User: The target is a Streptomyces sigma-70 family RNA polymerase sigma factor: MSGPRPSDRCPGAAVVSAGPPARIRSSQDRAQRTALAAYTAFRERHYEPYLQYAALRIGRNAAAETAVLAAFTELAVSWTAILGGAGPAAVAWRILHDHVDHALGRGPTTVPASQVVQTLQHDAHFLHEQMRLSPERIAEVLGVRPGDLPTLPSRSPQE

The starting binder is a nanobody: EVQLVESGGGLVQPGGSLTLSCAASGFTVSFNPMAWYRQAPGKKRELVAGIYSGRYTFYDDSVKGRFTISRDNAKNSVYLQMNSLRAEDTAVYYCARTRFTLKGITADVWGQGTLVTVSS

How does it sit?

Model: All structures and binding effects here are computed predictions, not measurements. Numbering is sequential along each chain, not an antibody scheme.

In CDR1, F31 nestles against target I82, V91 and I95. CDR2 pairs backbones with the target's T109–V111 strand, while CDR3 covers target V116, L120 and L149. Each round edits the reference, the best design so far.

User: CDR3's F100 rests on target V116 and L120. Does F100V favor or disfavor binding?

Model: It strongly favors predicted binding and becomes the reference. V100 keeps target V116 but releases L120, and binder Y52 now reaches V116 too. The smaller side chain may let neighboring loops settle closer.

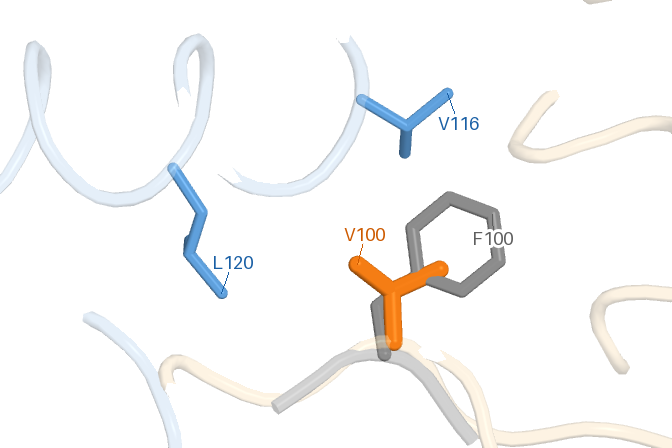
F100V beside target V116 and L120, with the old side chain gray, the new orange and target residues blue. The close-ups each come from a single predicted structure, whose polar contacts are dashed; only those that persist from model to model count as bonds in the text.

User: CDR2's Y56 and F58 lie on target V111 and V116; CDR3's L102 sits among target L120, V144 and L149. Would Y56V, F58P and L102A hurt?

Model: Yes, they're predicted to hurt badly, so the reference stands. No reliable pose emerges. Lost nonpolar bulk or proline distorting the paired strand could be responsible.

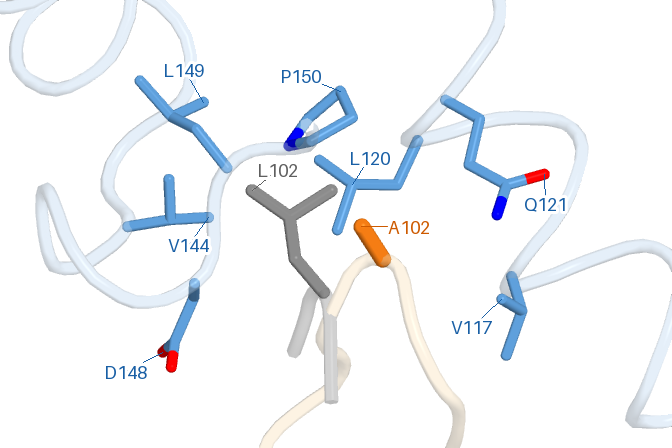
L102A amid target L120, V144 and L149.

User: In CDR2, Y52 contacts target R94 and V116, and T57 hydrogen-bonds to the target strand. CDR3's G104 grazes target V117. Are Y52M, T57E and G104D an improvement or a regression?

Model: Neither; predicted binding is on par, and the reference stays. Bonds to target T109, T110 and D98 disappear, perhaps offset by binder L47 meeting target A113 and binder K103 bonding to target G147.

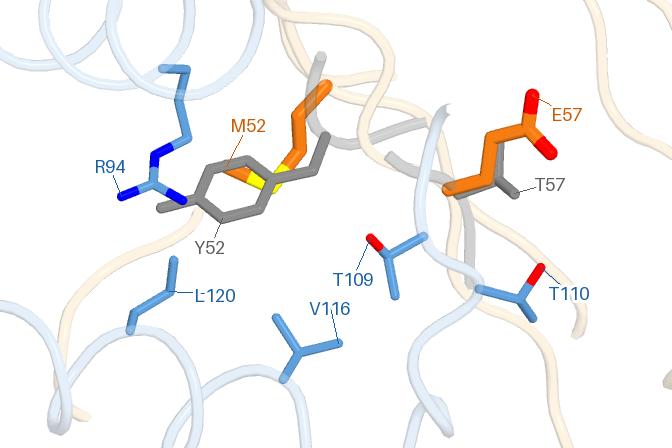
T57E and Y52M near target R94, T109, T110 and V116.

User: CDR2's S53 and G54 hydrogen-bond to target D98, and L102 occupies its nonpolar patch. Do S53K, G54N and L102I favor binding or disfavor it?

Model: They strongly disfavor it in the prediction and are dropped. The binder cannot be placed confidently, so crowding near target D98 or a poor isoleucine fit remain guesses.

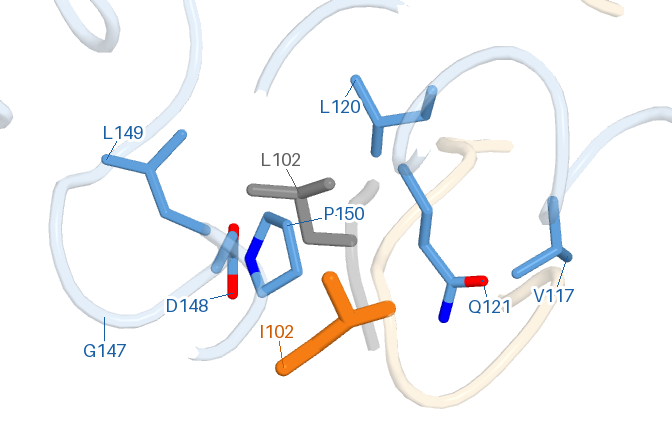
L102I among target L120, Q121 and L149.

User: S53 also leans on target R94. Would S53W alone hurt?

Model: Yes, a large loss is expected, so serine stays. Tryptophan contacts target V91 and R94, but positions 53 and 54 lose their bonds to target D98, and binder R55 unpairs from target T109. The bulky ring probably displaces the loop.

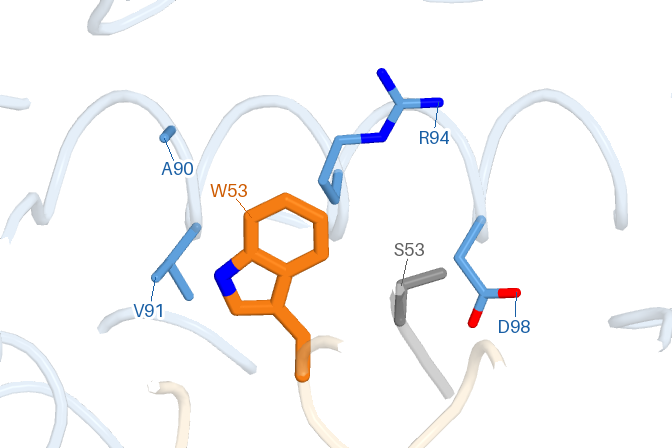
S53W beside target V91, R94 and D98.

User: G104 only brushes target V117. Is G104R an improvement or a regression?

Model: A predicted improvement, and the new reference. Arginine still hardly touches V117, and binder G54 loses its bond to target D98, so the contacts don't explain the gain.

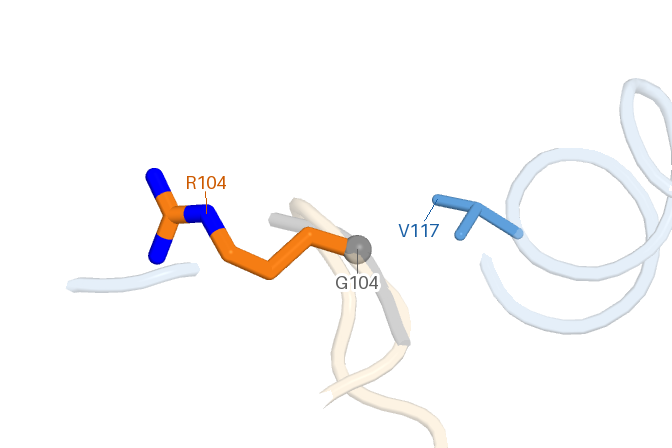
G104R near target V117.

User: CDR1's N32 skims target G85 and A86, G54 skims target D98, and Y56 covers the target strand and hydrogen-bonds to T119. Do N32D, G54S and Y56I favor or disfavor binding?

Model: Together they favor modelled binding and join the reference. S54's backbone bonds to target D98, while I56 makes little contact. Target R94 gains backbone bonds from binder F31 and Y52, plus packing from P33. Better seating around R94 may outweigh the lost tyrosine contacts, though no single edit can be credited.

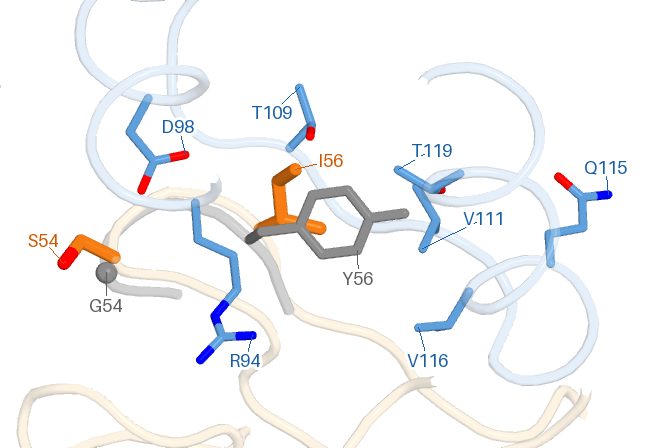
Y56I and G54S near target R94, D98, V111 and T119.

User: R104 grazes target V117. Would R104K hurt?

Model: No, no real effect is predicted, and arginine stays. Lysine is equally peripheral and preserves the charge, which may make them interchangeable.

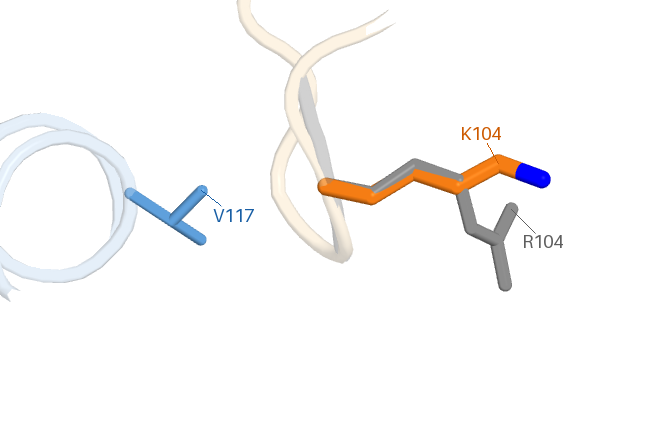
R104K beside target V117.

User: T57 pairs backbones with target T109 and V111 and hydrogen-bonds to T110. Is T57Q an improvement or a regression?

Model: Neither; it is computed to match the reference, which stands. The T110 bond goes while the pairing survives, suggesting that this side chain matters little.

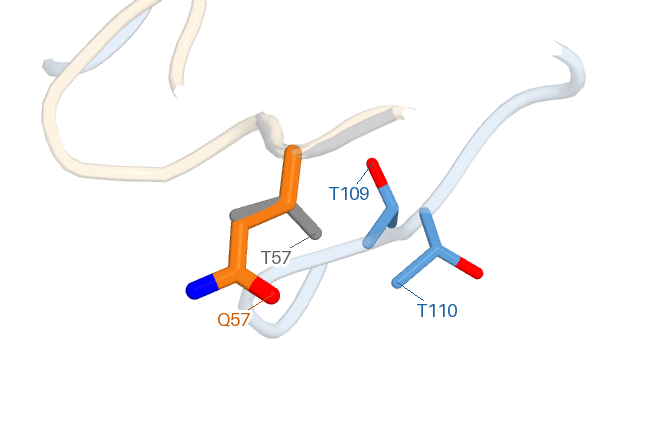
T57Q beside target T109 and T110.

User: I56 skims the target strand, L102 nestles against target L120, V144 and L149, and R104 brushes target V117. Do I56Q, L102K and R104K favor or disfavor binding?

Model: They strongly disfavor predicted binding and are discarded. Q56 rests on target V111, while K102 shifts toward target D148 and P150, leaving L120 and V144. A charge probably suits that greasy patch poorly. R104K was neutral alone, but I56Q could contribute.

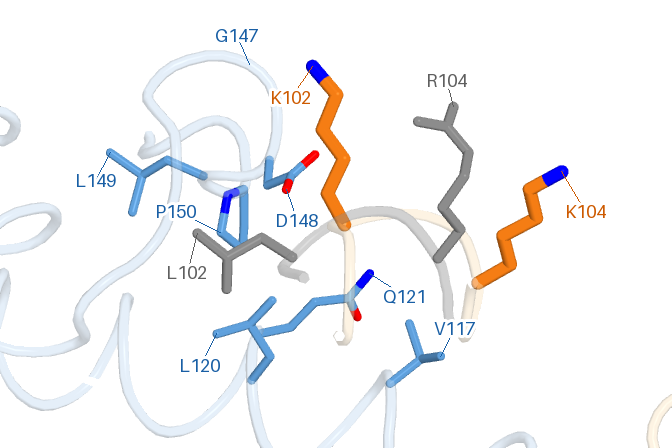
L102K and R104K near target V117, L120, D148 and L149.

User: CDR3's I105 lies against target V116. Would I105F hurt?

Model: Yes, it's predicted to hurt, so isoleucine stays. Phenylalanine keeps that contact and binder L102 adds target A124, leaving the loss unexplained by contacts.

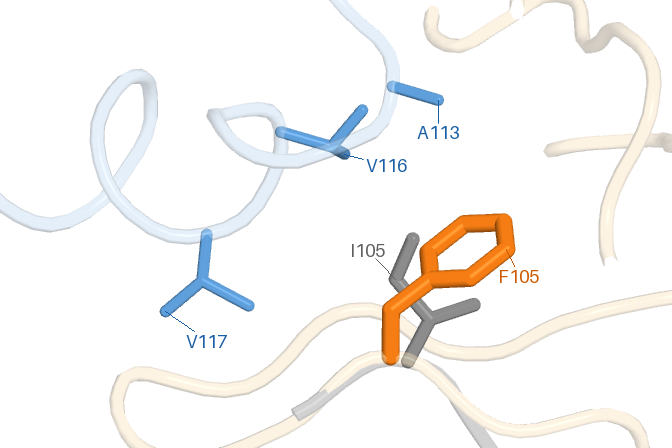
I105F near target A113, V116 and V117.

User: D32 lightly touches target R94, S54 bonds to target D98, and CDR3's K103 rests on target D148. Are D32N, S54G and K103E an improvement or a regression?

Model: A predicted regression; the reference holds. G54 keeps its bond, but E103 leaves D148, and binder R55 and Y59 each lose a backbone bond. Less complementary charges near target D148 and R94 may be responsible.

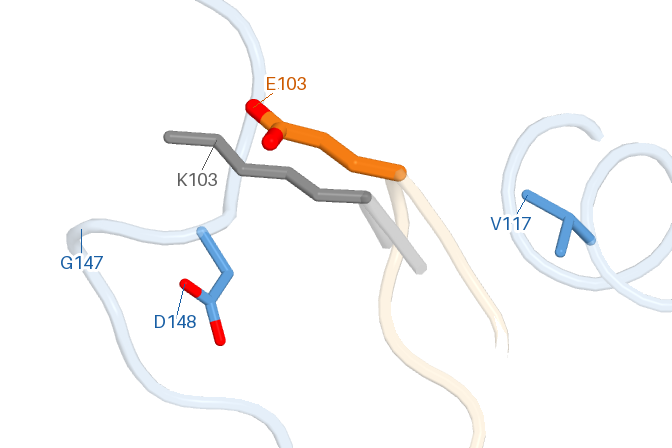
K103E near target V117, G147 and D148.

User: With S54 on target D98, I56 skimming the strand and K103 on target D148, do S54G, I56T and K103E favor or disfavor binding?

Model: They're expected to disfavor it strongly and aren't kept. T56 meets target T109, but G54 loses the D98 bond, E103 sits near negative D148, and binder F31, P33 and Y52 lose contacts with target R94. Repulsion and a looser CDR2 plausibly combine.

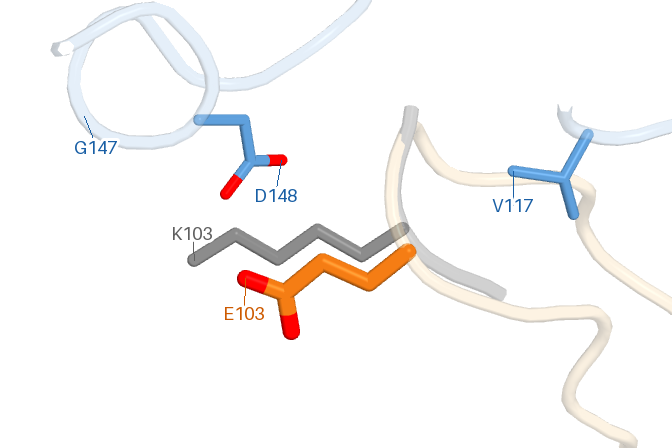
K103E with target G147 and D148.

User: Y52 contacts target R94 and V116, S54 bonds to target D98, and F58 covers target V111, A113 and V116. Would Y52R, S54P and F58Y hurt?

Model: Yes, predicted binding weakens, so the reference remains. Y58 keeps the same partners, but R52 brings positive charge beside target R94, and proline lacks the backbone hydrogen to donate to D98. Either could explain the decline.

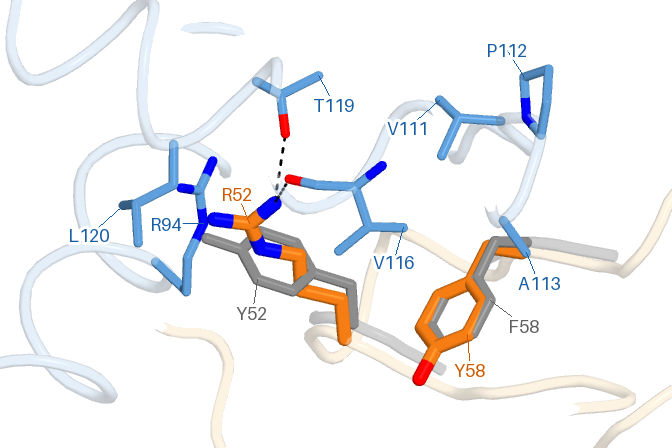
F58Y and Y52R near target R94, V111, A113 and V116.

User: T57 bonds to target T109, T110 and V111. Is T57R an improvement or a regression?

Model: Neither; modelled binding is level, and threonine stays. Arginine loses the T110 bond but preserves backbone pairing, again suggesting a tolerant position.

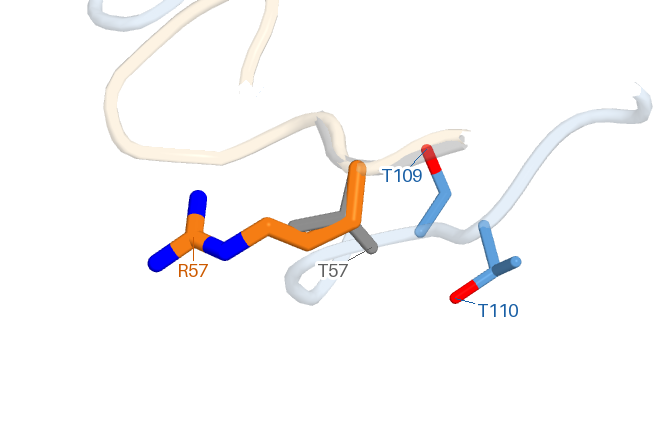
T57R beside target T109 and T110.

User: Which design is best overall?

Model: The one carrying F100V, G104R, N32D, G54S and Y56I, predicted to bind far better than the start, with a confidently modelled interface: EVQLVESGGGLVQPGGSLTLSCAASGFTVSFDPMAWYRQAPGKKRELVAGIYSSRITFYDDSVKGRFTISRDNAKNSVYLQMNSLRAEDTAVYYCARTRVTLKRITADVWGQGTLVTVSS

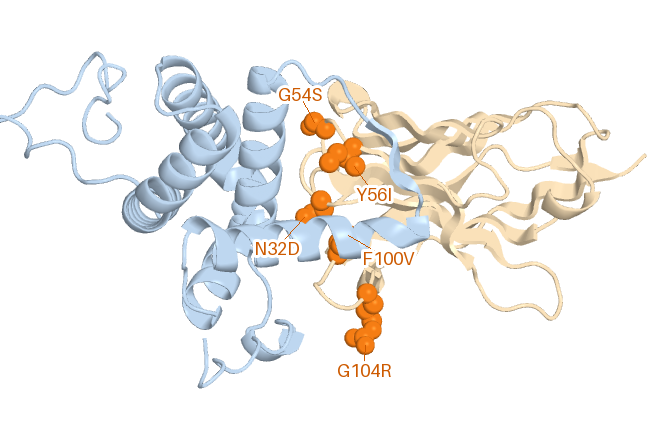
The final complex, with the target pale blue, the binder pale orange and side chains differing from the start as orange spheres.

User: What does this target want from a binder?

Model: The predictions favor a CDR2 that pairs with the target strand through R55, T57 and Y59, with small polar residues at 53 and 54 facing target D98. D32, S54 and I56 are favored as a set. Aromatic F31 and F58 cover nonpolar surfaces, though F31 is never varied.

In CDR3, they favor compact valine at 100, leucine at 102, isoleucine at 105 and positive residues at 103 and 104.

Avoid tryptophan at 53 and phenylalanine at 100 or 105. Combined edits also argue, less directly, against CDR2 prolines, replacing L102, and placing like charges beside target R94 or D148.